The target is a MAE-28990/MAE-18760-like HEPN domain-containing protein from a Chloroflexota bacterium.

Target sequence: MSGTSHILDPEKIDSDALKLNLMISSLYLFTFELLRLSMVGGVKGHFLLQGEYSPDEINELKELDSKMKDLGEDLGESAFEVYQSQLDRFNEAVGMEYDTPDNHLLLPCANWLRANNVVSADDVATVGRIRDHRNQIAHEMPSFLFESGHDVDVDLLTQTREILRKVDLFWFRMDIHFDPTTLEEIDTSEIPDEEVFSGRDAFLALASSAVSEYAKQVFPGSGDPVH

Starting binder sequence: MERKVTEAELQLAHFYFQVIVSIRRRYGDDFDYTSEDVFKFILEASDEELDRLYEKYKESLNNPEANFKAARELIKAIEKI

Predicted structure:
């Protein structure tokens, strides 16, 4: 029971430090997943024109296709073939082959966003470092929870939020928005960037603030580990 | 007058359907367009209107801002019918 050789001994674990390390690690992994969904999911969704269909939507598309074919003698492509063509265009645009796993698409999609002036070349390089650090946290989680000197890179966490904001704002500007009461289209080009926000933005702000407040409570006088 | 559906009109119908699906997911039952509306629009719109909308759709394939504009033009055209 003496010393640090019993790092997993429940009676010797500093629960405040463990809680903080768990909170920061979880925030990083969660914020990274949001970045990946926004970059990969967003770019793929742009080429697949609104993402995957539900079974009911597939049936509706097949019904439309059948009605169109009843009037055409030589139409060529089915709805499924058009969907496949959209996926091919995505792979060409990001410079990847068919069947590339989603976890290999992050940097190709980040480069597509750079080519469209959404993020900078420095941002793309930072995304690579963000992913590498995320992989390190996932692979070495016990070290990040229990060992001093294995710290989550809070500067990369901040940069993750900043890059995510740029990408999410881009997708917001791309989408069609309607006033839910009048069903009239809202012109989002007139909305200032600082007024664009989502529940996701609010959650990340609250989560980051909570982690910072807890860190100040546990380690008085230390710097802000998250903000 | 009997008319044939072209491959360009099929592509436009699929794009329109994708726009409708996106809007229904965000706005729910208040937005009541369906694939029947897509089919009806393709049959009833003039060839000139369909050609114009198809050219807008083609512009959207490589230009994210044009995608937004093409979808907006489709919604306006639907409202006329």

All structures and effects on binding described here come from a prediction model, and none from a laboratory test.

What does R26L do in the binder's first helix? Predicted affinity is far lower. Arg26 forms a salt bridge with target Asp175 and a hydrogen bond to the backbone of target Ile176. Leucine can make neither, which probably explains why the model cannot place the variant reliably. The starting design remains the current lead.

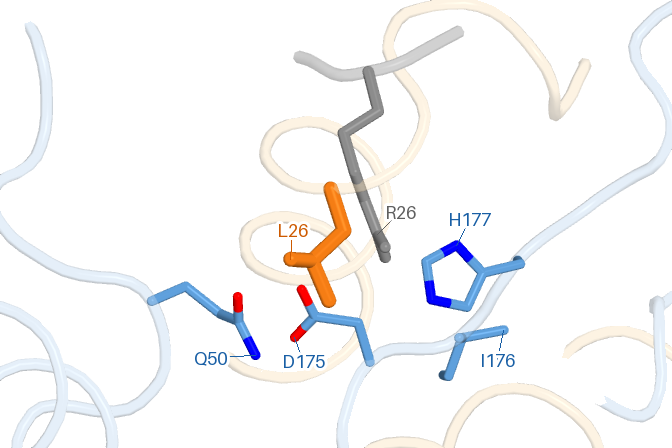
R26L laid onto the earlier pose near target Asp175 and Ile176, with the old side chain gray, the new one orange and target residues blue. Each close-up shows one of several predicted models, with close polar atoms joined by dashes; a bond that most other predictions lack is treated as absent in the text.

How does E36D fare in the second helix? It ranks about the same and is not kept. Aspartate is one carbon shorter than glutamate but carries the same charge, and it still forms the salt bridge with target Lys67. Either length appears to serve.

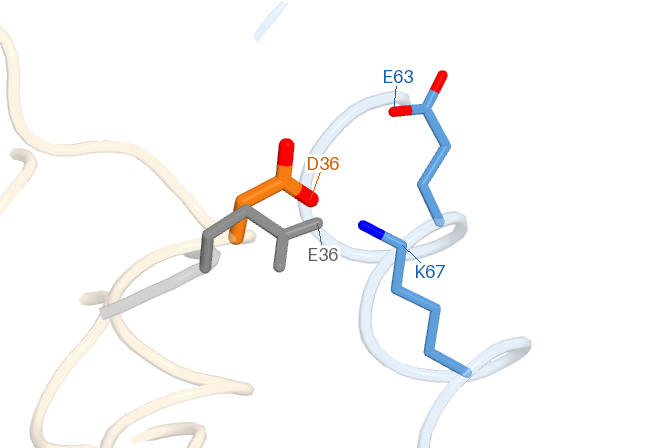
E36D beside target Glu63 and Lys67.

What comes of Y27L, in the first helix? The calculation shows no real preference, and tyrosine stays. Binder Tyr27 rests against target Phe178 and hydrogen-bonds to its backbone, whereas leucine makes no lasting contact with the target. Those interactions seem dispensable.

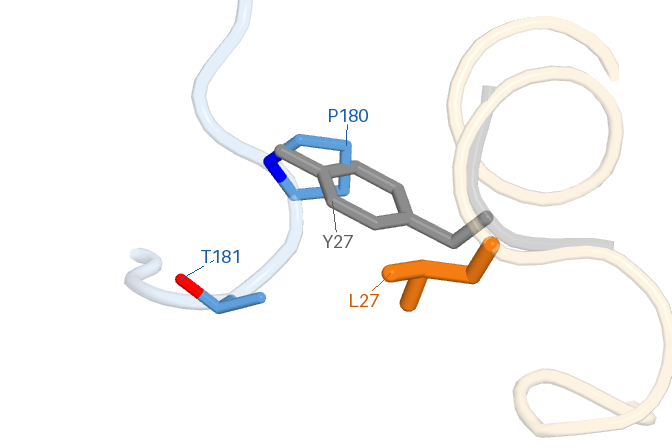
Y27L near target Pro180 and Thr181, with the old binder laid onto the new pose.

What happens when L10Y+S22Y puts two tyrosines in the first helix? Predicted affinity is higher, and this variant becomes the current lead. Binder Leu10 touches only target Met68, while Tyr10 lies against Asp65, Met68, Lys69 and Leu75 and hydrogen-bonds to Asp65. At binder position 22, serine meets only target Gln50. Tyrosine adds Leu49 and Ile176, along with a hydrogen bond to Asp175.

Each ring plausibly covers more surface while offering its hydroxyl to an acidic group, but the gain cannot be divided between the two mutations. Elsewhere, binder Arg26 loses its bond to the target Ile176 backbone.

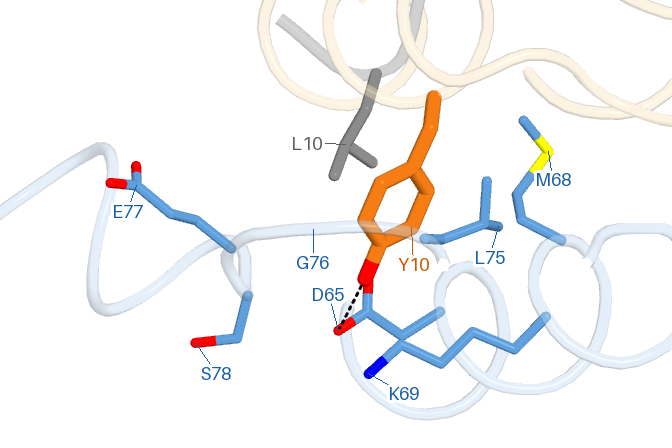
L10Y among target Asp65, Met68, Lys69 and Leu75.

How does the first helix respond to R25Q? The variant ranks far lower, with no dependable binding pose, and is dropped. Binder Arg25 hydrogen-bonds to the backbones of target Gln50 and Glu52 and forms a salt bridge with Glu57. Glutamine is polar too, but it is shorter and uncharged, so it probably cannot tie these groups together.

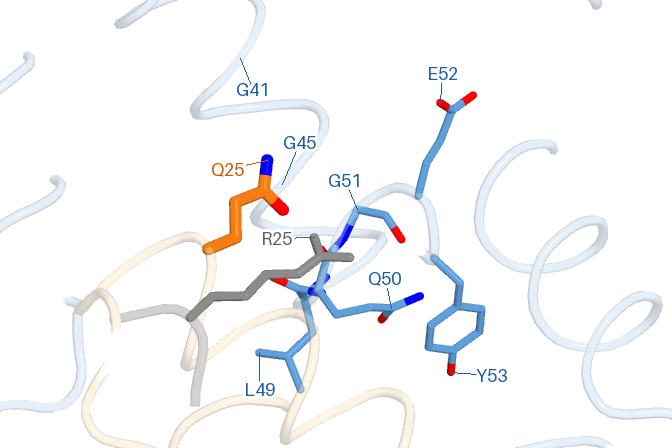
R25Q laid onto the earlier pose near target Gln50, Gly51 and Glu52.

What about V21I+F31A, in the first helix and the loop after it? The pair is strongly disfavored by the calculation and is discarded. In the current lead, Val21 nestles against target Gln50, Tyr53 and Glu57, and Phe31 against target Phe178 and Leu183. The variant has no trustworthy pose. Isoleucine may crowd the first site, or alanine may leave the second uncovered, but this round cannot tell these apart.

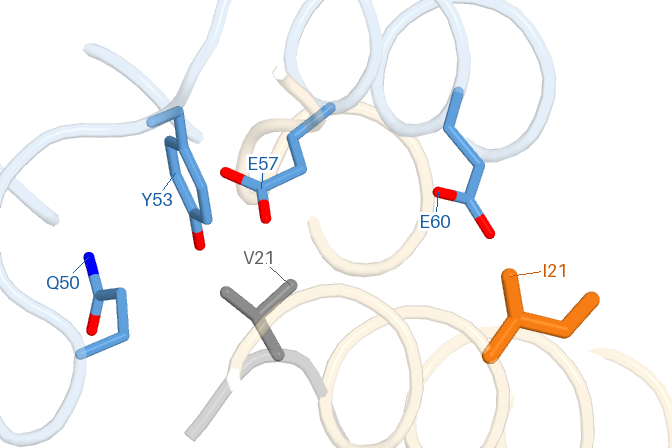
V21I laid onto the earlier pose beside target Gln50, Tyr53 and Glu57.

What is the effect of I23L+F68L, in the first and fourth helices? Predicted affinity is essentially unchanged, so neither mutation is carried forward. Binder Leu23 meets target Phe178 just as isoleucine does. Binder Leu68 keeps target Met174 and Ile176 but gives up the phenylalanine's contacts with Leu49 and Asp175. Both positions stay hydrophobic, which may be enough.

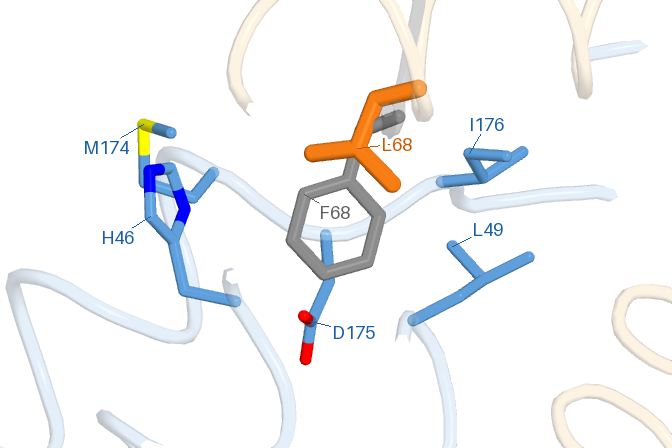
F68L near target Leu49, Met174, Asp175 and Ile176.

Where does Y27R leave the design? It ranks level with the current lead and is not adopted. Binder Tyr27 here hydrogen-bonds to the backbones of target Ile176 and Phe178. Arginine loses both bonds but lies along Phe178 and Leu183, while binder Phe31 loses touch with Phe178. Together with Y27L, this suggests that position 27 accepts quite different side chains.

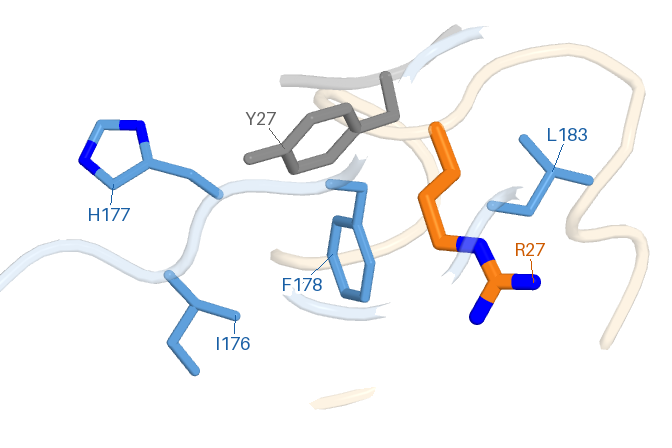
Y27R near target Ile176, Phe178 and Leu183.

What does the charge reversal E7K do near the start of the first helix? Predicted affinity hardly moves, and glutamate stays. Binder Glu7 hydrogen-bonds to the backbone of target Gly76, whereas lysine leans on target Leu75. Although this target loop contains acidic residues, lysine forms no salt bridge there, which may be why the positive charge brings no benefit.

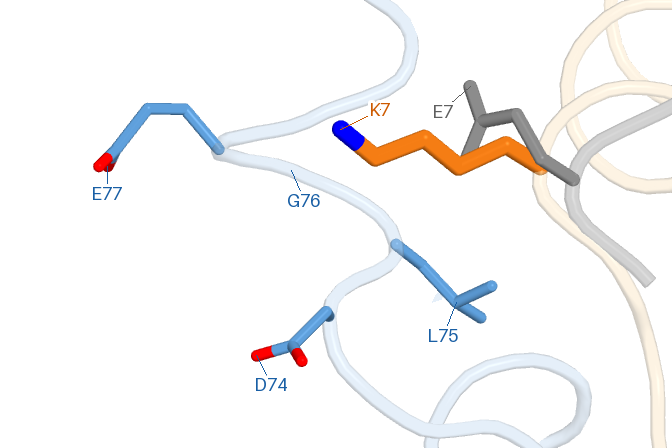
E7K beside target Asp74, Leu75, Gly76 and Glu77.

How is Q18Y received in the middle of the first helix? The calculation strongly disfavors it, and the current lead stands. Binder Gln18 hydrogen-bonds to target Gln50 and Gln86, and with tyrosine the model finds no convincing pose. A rigid ring probably cannot reproduce the fit of a slender amide that can both donate and accept hydrogen bonds.

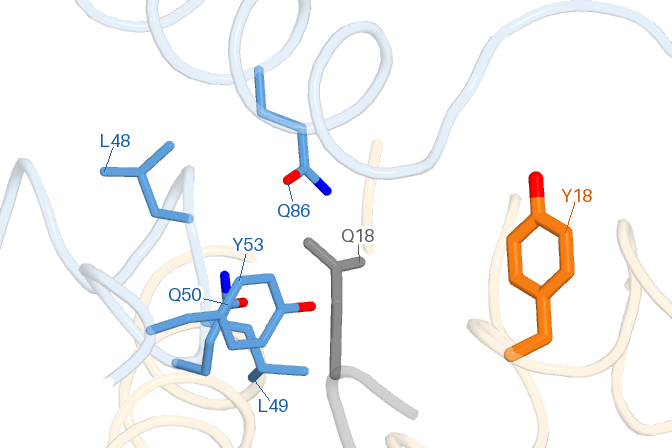
Q18Y laid onto the earlier pose near target Gln50, Tyr53 and Gln86.

What follows from V38F in the second helix? The ranking is much the same, so valine is retained. Binder Val38 touches target Leu64, while phenylalanine reaches Met68 instead. Neighboring contacts shift too, with binder Ala13 picking up Leu64. The larger side chain seems to trade one hydrophobic contact for another without a net gain.

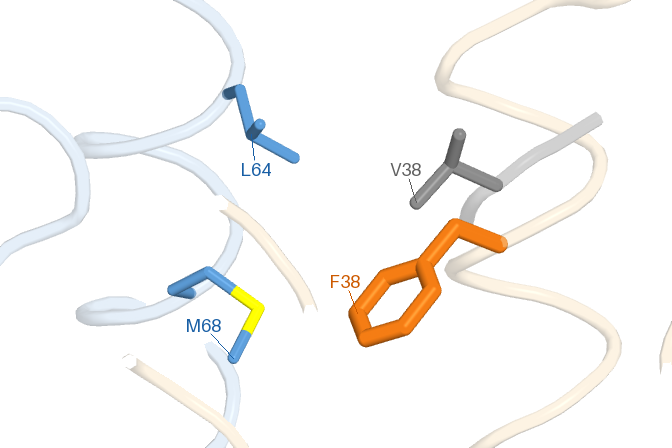
V38F beside target Leu64 and Met68.

How does T34N turn out, in the loop before the second helix? Predicted affinity is far lower, no reliable pose emerges, and the mutation is dropped. Binder Thr34 only grazes target Glu60, so its contacts do not explain the result. Threonine might help shape the start of the helix, but that is conjecture.

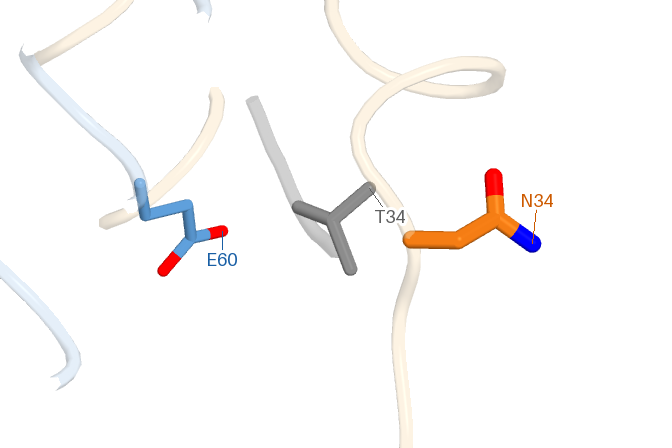
T34N laid onto the earlier pose near target Glu60.

What does M1I do at the binder's amino terminus? It is neither favored nor disfavored by the calculation, and it is left behind. Methionine has no persistent contact with the target, and isoleucine merely brushes target Leu71. This position probably lies too far toward the edge for the swap to matter.

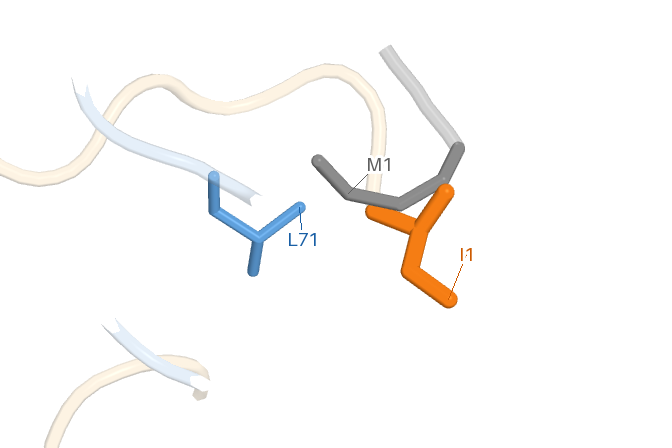
M1I near target Leu71.

And N67Q, in the fourth helix? This variant ranks far higher and becomes the current lead, retaining both added tyrosines. Binder Asn67 hydrogen-bonds only to the backbone of target His46. Glutamine keeps that bond, adds one to the histidine side chain and rests against the residue as well. The extra carbon apparently gives the amide the reach to engage His46 more fully. Elsewhere, binder Arg26 regains its bond to the target Ile176 backbone, which may contribute.

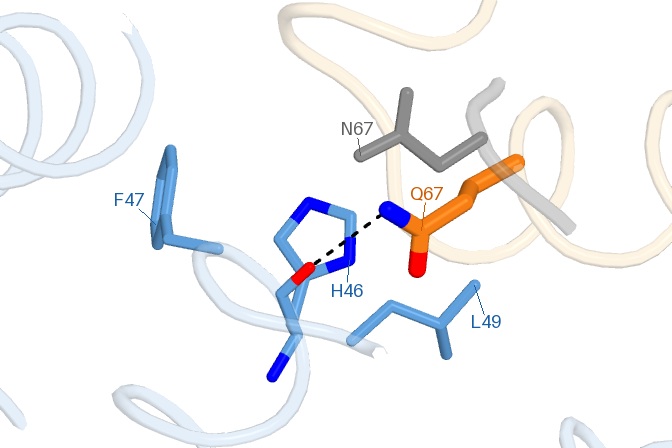
N67Q beside target His46, Phe47 and Leu49.

What does Q18I bring to the first helix? Predicted affinity is far lower, so glutamine stays. In the current lead, Gln18 touches target Gln50 and hydrogen-bonds to Gln86. Isoleucine contacts Leu49 and Gln50 but cannot make that bond, and binder Tyr10 also loses its hold on target Glu77. With both tyrosine and isoleucine disfavored, the site appears to need glutamine's flexible shape and amide tip.

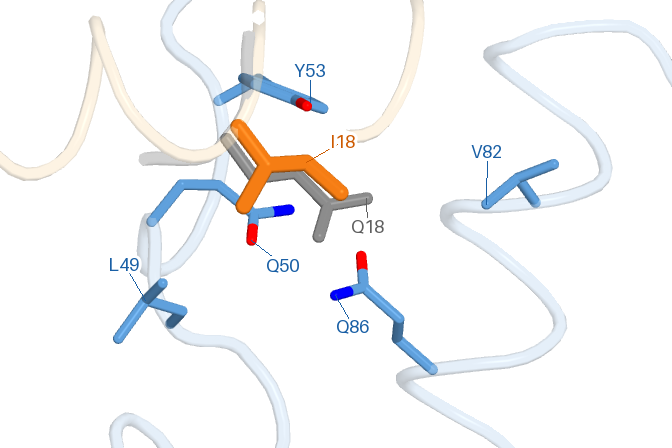
Q18I among target Leu49, Gln50 and Gln86.

How does F17K+N63G compare, altering the first helix and the loop before the fourth? It ranks far lower and is set aside. Binder Phe17 lies against target Tyr53, Glu57, Glu60 and Leu61. Lysine gains a salt bridge with Glu60 but loses Tyr53 and Glu57. Binder Asn63 lightly touches target His46 and Asn116, and glycine holds on to neither. The missing ring may cost more than the salt bridge returns, though a more flexible loop could also be responsible.

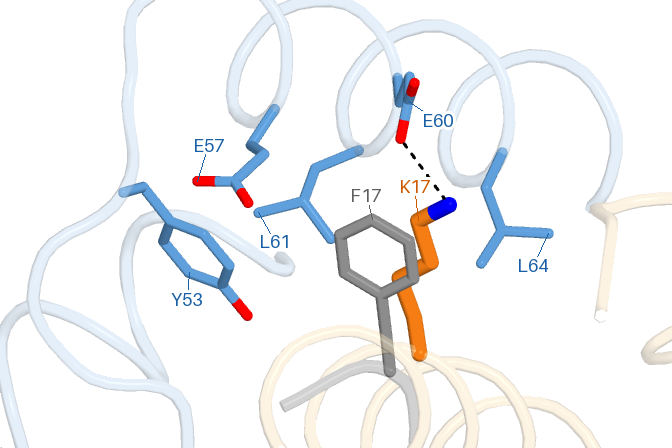
F17K among target Tyr53, Glu57, Glu60 and Leu61.

What is the result of Y22F in the first helix? The calculation disfavors it, and tyrosine is kept. Binder Tyr22 touches target Leu49 and Ile176 and hydrogen-bonds to Asp175, whereas phenylalanine retains only Leu49. Since the two differ by just a hydroxyl, that group probably helps both by bonding to Asp175 and by holding the ring in position.

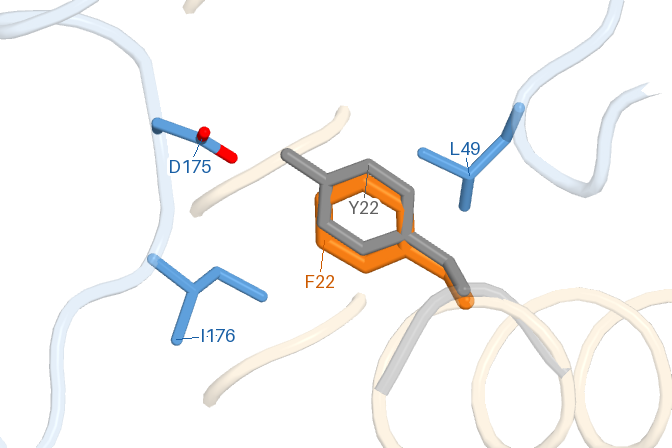
Y22F beside target Leu49, Asp175 and Ile176.

Which design ranks highest overall? It is the one carrying L10Y+S22Y+N67Q, which has a confidently modelled interface and a far higher predicted affinity than the starting binder.

Final binder sequence: MERKVTEAEYQLAHFYFQVIVYIRRRYGDDFDYTSEDVFKFILEASDEELDRLYEKYKESLNNPEAQFKAARELIKAIEKI

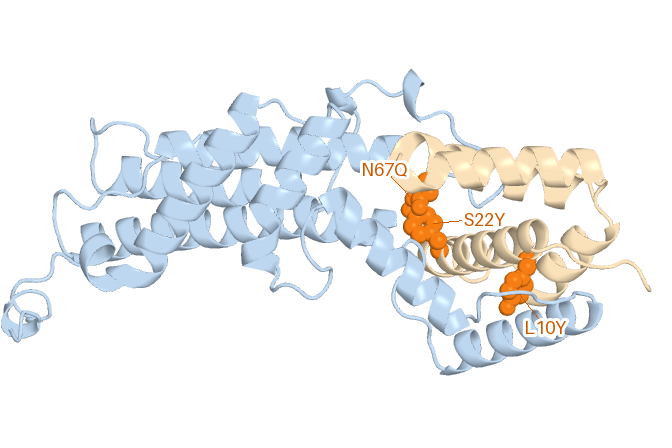
The whole final complex, with the target pale blue, the binder pale orange and the side chains changed by L10Y+S22Y+N67Q as orange spheres.

So what does this target want from a binder? The predictions favor a first helix that combines aromatic rings with well-placed polar groups. Binder Arg25 and Arg26 pair with target Glu57 and Asp175 while bonding to nearby backbone, and Gln18 meets target Gln86. Tyrosine is preferred over phenylalanine at binder position 22, where its hydroxyl reaches Asp175. Tyr10 fits beside target Asp65 and Met68, although it is never tested alone. In the fourth helix, the calculation much prefers glutamine to asparagine at position 67, facing target His46.

In the modelled complex, binder Phe17, Val21 and Phe31 supply nonpolar contact, as does the second helix along target Leu64, Met68 and Leu71. Positions 1, 7, 27, 36 and 38, and the pair 23 and 68, tolerate the substitutions tried without a predicted gain. The predictions argue against replacing either Arg25 or Arg26 with the neutral residues tried, against a ring or a branched hydrophobe at position 18, and against T34N. They also disfavor V21I+F31A and F17K+N63G, without showing which member of each pair is responsible.